# An antibody Fv against a cyclin-like domain

We begin with an arginine. It sits on a loop of our target, a cyclin-like domain-containing protein from Bilateria, and the antibody's CDR-H3 gathers around it. Binding effects here, like the structures, come from a model, and experiments might show something different.

The target sequence: MAGAQEKWYFTKDQLQNSPSRKCGLDADKELAYRQQAANLIQDMGQRLQVSQLCINTAIVYMHRFYAFHSFTQFHRNAIAAAALFLAAKVEEQPRKLEYVIKVAHVCLHRGEGVNALTSEQYQEQI

The starting Fv: VH: EVQLQQSGAEVVRSGASVKLSCTASGFSITDAYMHWVKQRPEKGLEWIGWINKDGDTKYVPKFQGKATMTADTSSNTAYLQLSSLTSEDTAVYYCNAMFSENGKDVDYWGQGTLVTVSA VL: DIVMTQSQKFMSTSVGDRVSITCKASQNIENFLAWYQQKPGQSPKLMIYSATIRATGVPDRFTGSGSGTDFTLTISNMQSEDLADYFCQQYLITPFTFGAGTKLELK

Co-folded model of the target and the binder:
């Protein structure tokens, strides 16, 4: 459990032929985005009170997604939330999508409050 | 070392205005929502509002018109201006920064500024 | 506005005791609840966020529990340095609101 997150990090050499590189994202930025998404999943998972196993599964899902898709086409914050939502269902610890979105908002916009989400912004994230 | 240093205590006349400052060191205020909180001994803590890196603000309705929050990113300083002061404005005012660090909430508070409103 | 109620204004306790401080929200705030400690002459210090998560550097004897509308801060093995005011705060919806506080006093 403790080492699962570390097993899914990519080296710069592993990133050179990724879909993100083909779309113009340099390797350093792709690595940073992968790390940022993993950190977001960890934080969200703790707030959602899911198991570390569930968190690690979501991180694996995120890394696998970006092995086939570019960060320039699929925003890391949305994919992090989706991966955790899916992992929670798979690990039989489901959370309501609305709750996952609120937790993601708090992780990204600490101190703002979720009422800053407009009805339009909220619907777009759903 | 992370620190929020607030300006010194103020004694001001009723009806006047005062501008309080909160200078950050060890982080950039552009990374946080800067909050202001009022504390009176018998009334506890009252949230005033926040200001973000873009200058957007959110105020509690009762502070709308009373308080004006601004920020200067070049000096890394947030400001709270209080206008038309009355005895009800006598309080300690805190600035507070909240942001994420390594996936955990991080919460820094200034030391507080006492504002005393005299008749 | 969401009203946060701490029904216990004062609590007498002794070193070594287990102390529970309660907080009730006027509507469902899920787990978007923080606990602050404030000692005389000091600014508030974040102890618990997300109802249950300890802030960095907070001793294991502080435990947050609850969700929805009913929340509890528990201090096991109370120490003399834990004598302070404790405030809950909701941070789901602006305006963010605080409880009136619970002051721990030595018995």
């Amino acid at each position: 459990m403790a080492g699962a997150q570390e097993k899914w990090y990519f080296t710069k050499d592993q990133l050179q032929n990724s879909p993100s590189r083909k779309c113009g994202l340099d390797a350093d930025k792709e690595l940073a985005y992968r790390q940022q998404a993993a950190n977001l999943i960890q934080d969200m998972g703790q707030r959602l009170q899911v198991s570390q196993l569930c968190i690690n599964t979501a991180i694996v899902y995120m890394h696998r997604f970006y092995a086939f898709h570019s960060f320039t086409q699929f925003h890391r914050n949305a994919i992090a939330a989706a991966a955790l939502f899916l992992a929670a269902k798979v690990e039989e610890q489901p959370r309501k999508l609305e709750y996952v979105i609120k937790v993601a908002h708090v992780c990204l916009h600490r101190g703002e409050g979720v009422n800053a989400l407009t009805s339009e912004q909220y619907q777009e994230q759903i | 070392e992370v620190q929020l240093q607030q300006s010194g205590a103020e004694v001001v006349r009723s009806g006047a205005s005062v501008k309080l400052s909160c200078t950050a060191s060890g982080f950039s205020i552009t990374d946080a929502y800067m909050h202001w909180v009022k504390q009176r001994p018998e009334k506890g803590l009252e949230w005033i509002g926040w200001i973000n890196k873009d200058g957007d603000t959110k105020y509690v309705p009762k502070f709308q018109g009373k308080a004006t929050m601004t920020a200067d990113t070049s000096s890394n300083t947030a400001y709270l201006q209080l206008s038309s002061l009355t005895s009800e404005d006598t309080a300690v005012y805190y600035c507070n920064a909240m942001f994420s660090e390594n996936g955990k909430d991080v919460d820094y508070w200034g030391q507080g500024t006492l504002v005393t409103v005299s008749a | 506005d969401i009203v946060m109620t701490q029904s216990q204004k004062f609590m007498s306790t002794s070193v070594g005791d287990r102390v529970s401080i309660t907080c009730k929200a006027s509507q469902n705030i899920e787990n978007f609840l923080a606990w602050y400690q404030q000692k005389p002459g000091q600014s508030p210090k974040l102890m618990i966020y997300s109802a249950t998560i300890r802030a960095t550097g907070v001793p294991d004897r502080f435990t947050g529990s609850g969700s929805g509308t009913d929340f509890t801060l528990t201090i096991s093995n109370m120490q003399s340095e834990d004598l302070a005011d404790y405030f809950c705060q909701q941070y789901l919806i602006t305006p963010f609101t605080f409880g009136a506080g619970t002051k721990l006093e030595l018995k």

Numbering is sequential along each chain. Antibody residues are marked VH or VL, and unmarked ones belong to the target. Our arginine is Arg110, on a loop that continues through Asn115, and nearby helices present Asp43, Arg47 and Tyr99. Each design is compared with the parent, the best design so far.

## The Arg47 helix and the Arg110 loop

First we look at VL Tyr49→Leu + VL Leu92→Ile. The framework tyrosine lies against Arg47, while the CDR-L3 leucine rests on Val114 and pairs backbones with it. The predicted call is sharply reduced binding. No dependable pose emerges. An aromatic face may suit arginine's flat guanidinium group better than leucine does, though either substitution could be responsible.

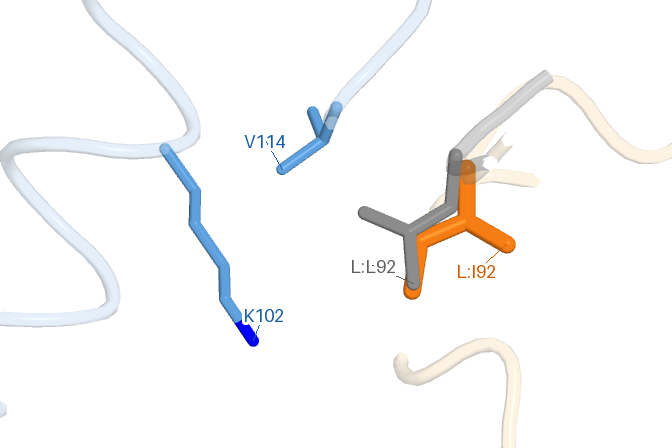
VL Leu92→Ile near Lys102 and Val114, with the old side chain gray, the new one orange and target residues blue. Only one of the repeated predictions is pictured each time, with dashes for its possible hydrogen bonds; the description keeps to bonds found in a majority of the models.

Next comes VH Tyr33→His + VH Met98→Asp. The tyrosine contacts His109 and hydrogen-bonds to Glu112, and the methionine leans on Arg110. This variant is predicted to be far less able to bind. Its placement is uncertain, but histidine has less reach than tyrosine, and aspartate may be costly to bury where methionine fits.

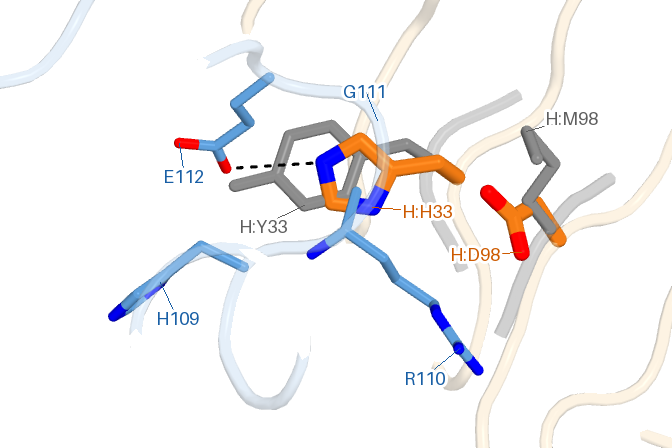
VH Tyr33→His + VH Met98→Asp beside His109, Arg110, Gly111 and Glu112.

In VH Lys53→Ser + VH Lys104→Gln, the first lysine has no lasting target contact and the second only grazes Arg110. With this pair, predicted affinity falls. The model cannot settle on a pose, and the parent's contacts do not explain the loss.

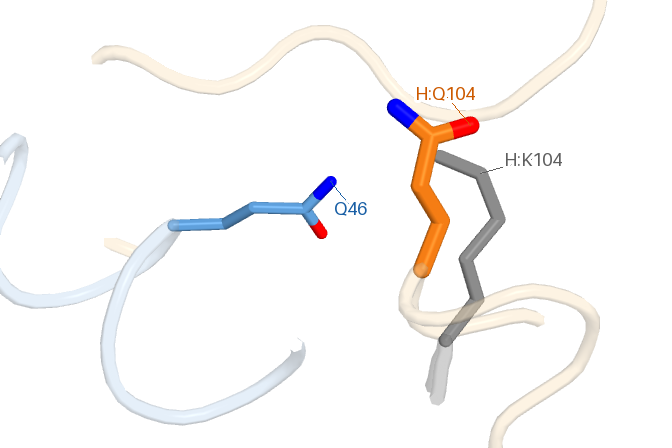
VH Lys104→Gln, shown with Gln46.

## CDR-L3, CDR-H2 and the rim

Now take VL Leu92→Thr + VL Ile93→Leu, where the parent's residues lie on Val114 and Asn115 respectively. Predicted recognition of the target is about equal to the parent's. VL Thr92 keeps the backbone hydrogen bond but gives up the packing, and VL Leu93 covers both Val114 and Asn115, perhaps compensating. Elsewhere, VL Ser50 loses its hydrogen bond to Arg47. We keep the parent.

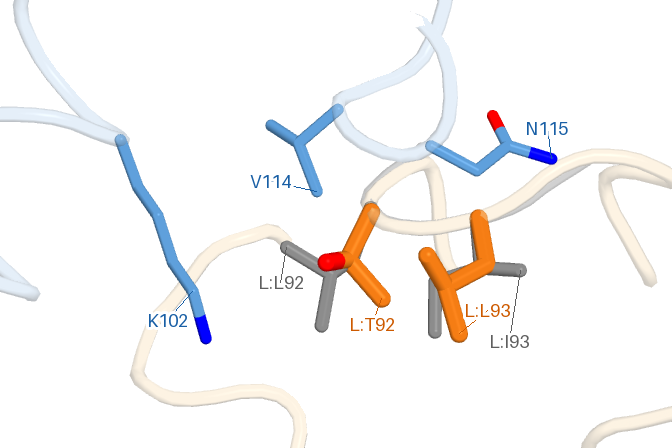
VL Leu92→Thr + VL Ile93→Leu with Lys102, Val114 and Asn115.

VH Trp50→His + VH Gly103→Arg replaces a tryptophan that covers Glu112 and hydrogen-bonds to its backbone, along with a glycine that brushes Asp43 and Gln46. As a result, predicted affinity is lost. We have no reliable geometry, but the smaller ring may cover Glu112 poorly, or the loop may need glycine's flexibility.

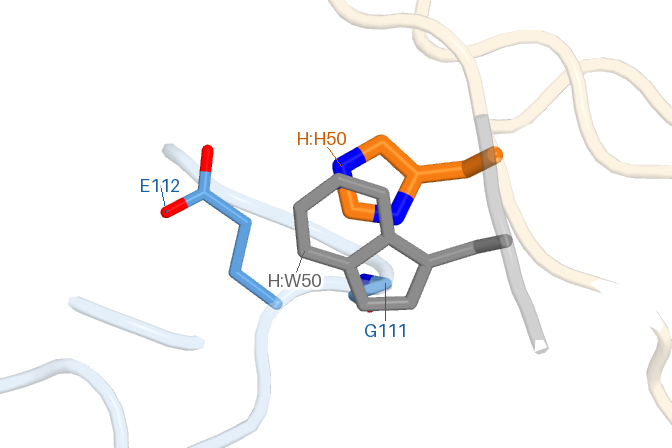
VH Trp50→His beside Gly111 and Glu112.

VH Gly103→Ser + VL Thr52→His changes that glycine again, together with a threonine that hydrogen-bonds to Gln49. This binder is a weaker predicted hit than the parent, and its position is unresolved. Both replacements of the glycine accompany losses, which fits a need for flexibility, although histidine could also disrupt the Gln49 bond.

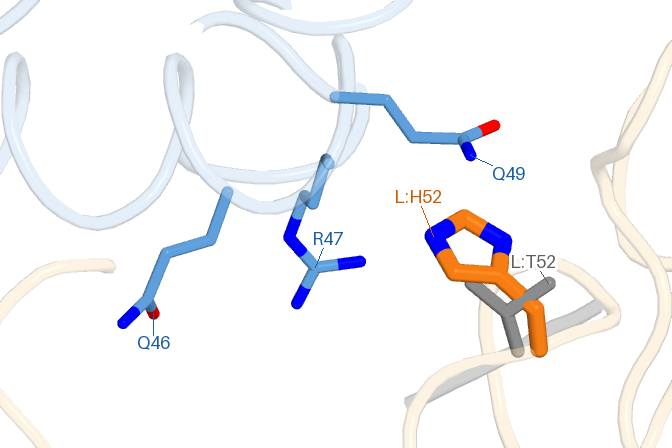
VL Thr52→His with Gln46, Arg47 and Gln49.

## CDR-L2 and Arg47

We turn to VL Ser50→Ala + VL Ile53→Leu. The serine hydrogen-bonds to Arg47, and the isoleucine sits against Gln46 and Arg47. The predicted call is essentially no change in binding. Alanine now rests on Arg47, and leucine takes over isoleucine's contacts. The serine's hydrogen bond therefore looks dispensable, and the parent stays.

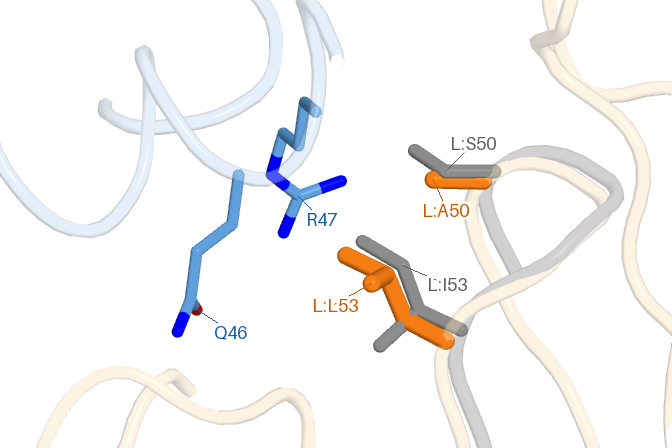
VL Ser50→Ala + VL Ile53→Leu against Gln46 and Arg47.

VH Phe99→Met + VL Ser50→Asn revisits that serine and replaces a phenylalanine whose backbone hydrogen-bonds to Arg110. The variant is predicted to be better able to bind. VL Asn50 packs against Arg47 and hydrogen-bonds to its backbone, while VH Met99 only skims Arg110. The amide's longer reach is a plausible reason, though we cannot separate the substitutions. This becomes the parent.

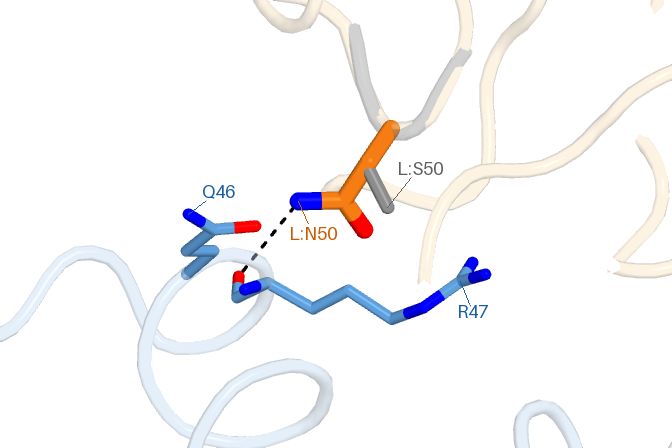
VL Ser50→Asn beside Gln46 and Arg47.

Next is VL Tyr49→Arg + VL Thr52→Gln, at the residues that meet Arg47 and Gln49. With these substitutions, predicted affinity falls steeply. No trustworthy pose is found. A positive charge beside Arg47 could be repelled, but leucine here also accompanies a large loss, so the missing ring may be the common cause. Glutamine, like histidine earlier, may also be too large for the threonine's place.

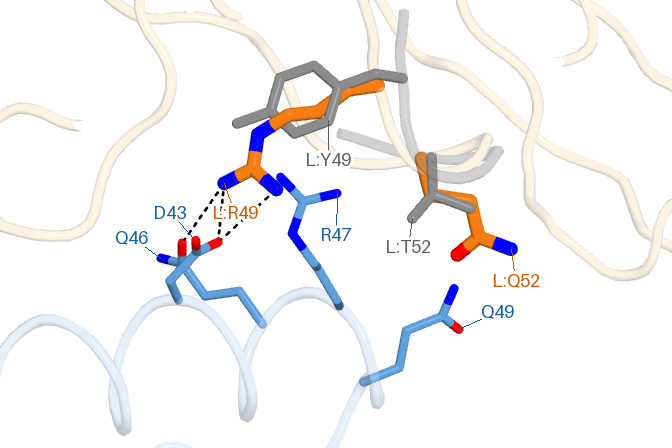
VL Tyr49→Arg + VL Thr52→Gln with Asp43, Gln46, Arg47 and Gln49.

VL Asn50→Ser + VL Thr94→Val undoes the asparagine on Arg47 and alters a threonine that hydrogen-bonds to Asn115 through backbone and side chain. Predicted recognition is much poorer than the parent's, with no clear binding arrangement. Valine mimics threonine's shape but lacks its hydroxyl, so this design may give up polar contacts at both sites.

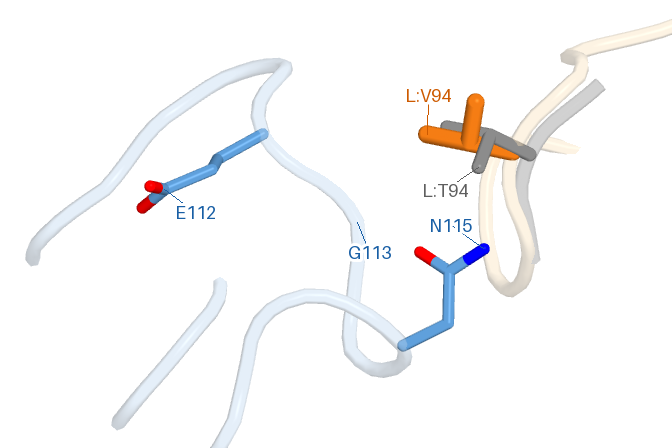
VL Thr94→Val near Glu112, Gly113 and Asn115.

## CDR-L1 and the contacts around Val114

In this parent, VL Asn31 hydrogen-bonds to Tyr99 and VL Ile93 lies on Asn115. As a result of VL Asn31→Leu + VL Ile93→Trp, predicted affinity is gained. The leucine trades the hydrogen bond for packing on Gln49, and the tryptophan spans Val114 and Asn115. Added nonpolar contact probably helps. VL Leu93 reaches the same residues in a design with no gain, so the ring's breadth or the other substitution may be what matters. We carry both forward.

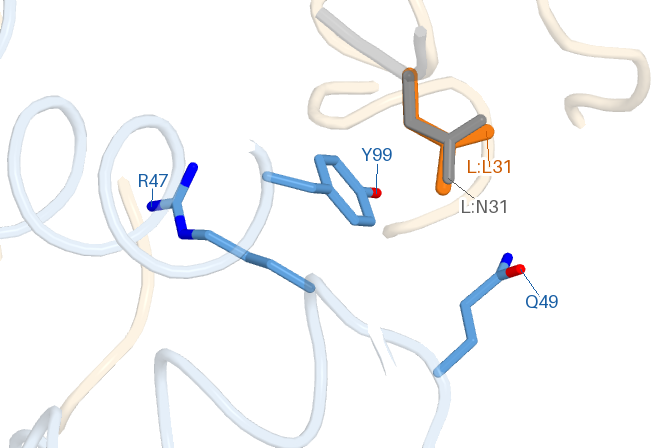
VL Asn31→Leu with Arg47, Gln49 and Tyr99.

Then we have VH Asp105→Gly + VL Leu92→Phe. The aspartate forms salt bridges with Arg47 and Arg110, and the leucine still holds Val114. This binder is a far weaker predicted hit than the parent. The model offers no firm pose. Removing a charge that links both arginines is a likely cause, though phenylalanine could also crowd its site.

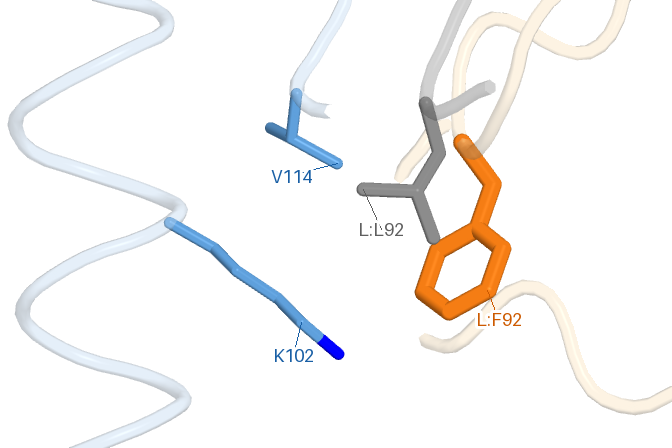
VL Leu92→Phe with Lys102 and Val114, the variant overlaid on the earlier design's pose.

## The VH face of the Arg110 loop

Consider VH Ser100→Lys + VL Tyr91→Val, where the serine now rests on Arg110 and the tyrosine on Val106. The predicted call is enhanced binding. VH Lys100 keeps the Arg110 packing, forms a salt bridge with Asp43 and hydrogen-bonds to the Cys107 backbone, while VL Val91 makes no steady contact. VH Met98 also reaches Gly111, and the backbones of VH Met99 and VH Val106 gain hydrogen bonds to Arg110. These contacts seem to outweigh the lysine's closeness to the positive Arg47, although the valine may help by making room. This is our new parent.

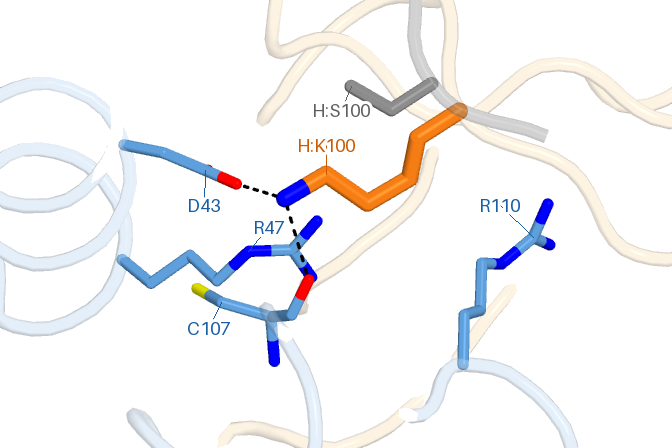
VH Ser100→Lys among Asp43, Arg47, Cys107 and Arg110.

VH Trp50→Tyr + VH Met98→Asp changes the tryptophan on Glu112 and the methionine on Arg110 and Gly111. The variant is predicted to be much less able to bind. The aspartate does form a salt bridge with Arg110, but VH Asp107 loses its own. The tyrosine packs on Gly111 and Glu112 without tryptophan's backbone bond. VH Tyr33 gains contact with His109, while the hydrogen bonds from VH His35 to Gly111 and VH Lys100 to Cys107 disappear. The new acid may simply displace an existing partner and unsettle its neighbours.

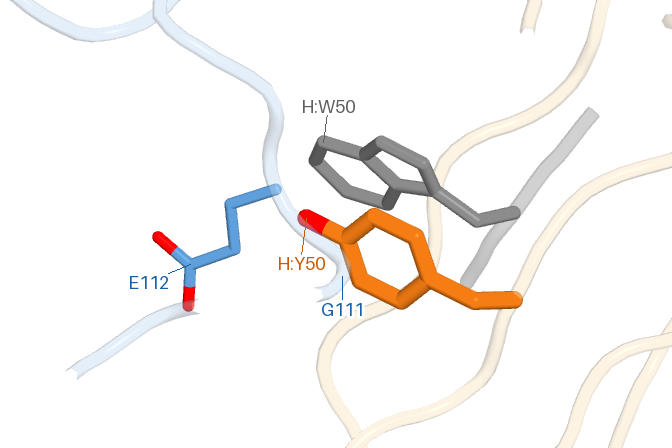
VH Trp50→Tyr beside Gly111 and Glu112.

## The whole interface

The best design carries VH Phe99→Met + VH Ser100→Lys + VL Asn31→Leu + VL Ser50→Asn + VL Tyr91→Val + VL Ile93→Trp. It is predicted to bind far better than the starting Fv, with moderate confidence in the modelled interface.

Its sequence: VH: EVQLQQSGAEVVRSGASVKLSCTASGFSITDAYMHWVKQRPEKGLEWIGWINKDGDTKYVPKFQGKATMTADTSSNTAYLQLSSLTSEDTAVYYCNAMMKENGKDVDYWGQGTLVTVSA VL: DIVMTQSQKFMSTSVGDRVSITCKASQNIELFLAWYQQKPGQSPKLMIYNATIRATGVPDRFTGSGSGTDFTLTISNMQSEDLADYFCQQVLWTPFTFGAGTKLELK

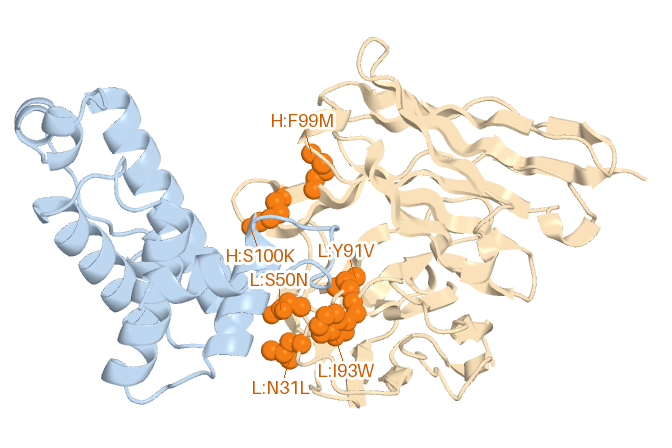
The final complex, with the target pale blue, the binder pale orange and side chains that differ from the start as orange spheres.

So what does this target want? Every design changes two positions, so each preference is an inference. Around Arg110, the predictions favor acids at VH 105 and VH 107, methionine at VH 98, and lysine at VH 100 reaching to Asp43. Along Gly111 and Glu112, they favor keeping VH Tyr33, VH His35 and VH Trp50, which combine rings with hydrogen bonding, and VL Phe96 for packing. At Val114 and Asn115, they favor backbone pairing at VL 92, a broad ring at VL 93 and a hydroxyl at VL 94.

Around Arg47 and Gln49, the preferred set is VL Tyr49, VL Asn50, a small polar VL Thr52 and a nonpolar VL Leu31. VL Glu30 and VL Phe32 hold the helix bearing Tyr99 and Lys102, though no design tests them.

The predictions argue against an extra acid at VH 98, smaller rings at VH 50, removing the ring at VL 49 or the charge at VH 105, and adding a side chain at VH Gly103.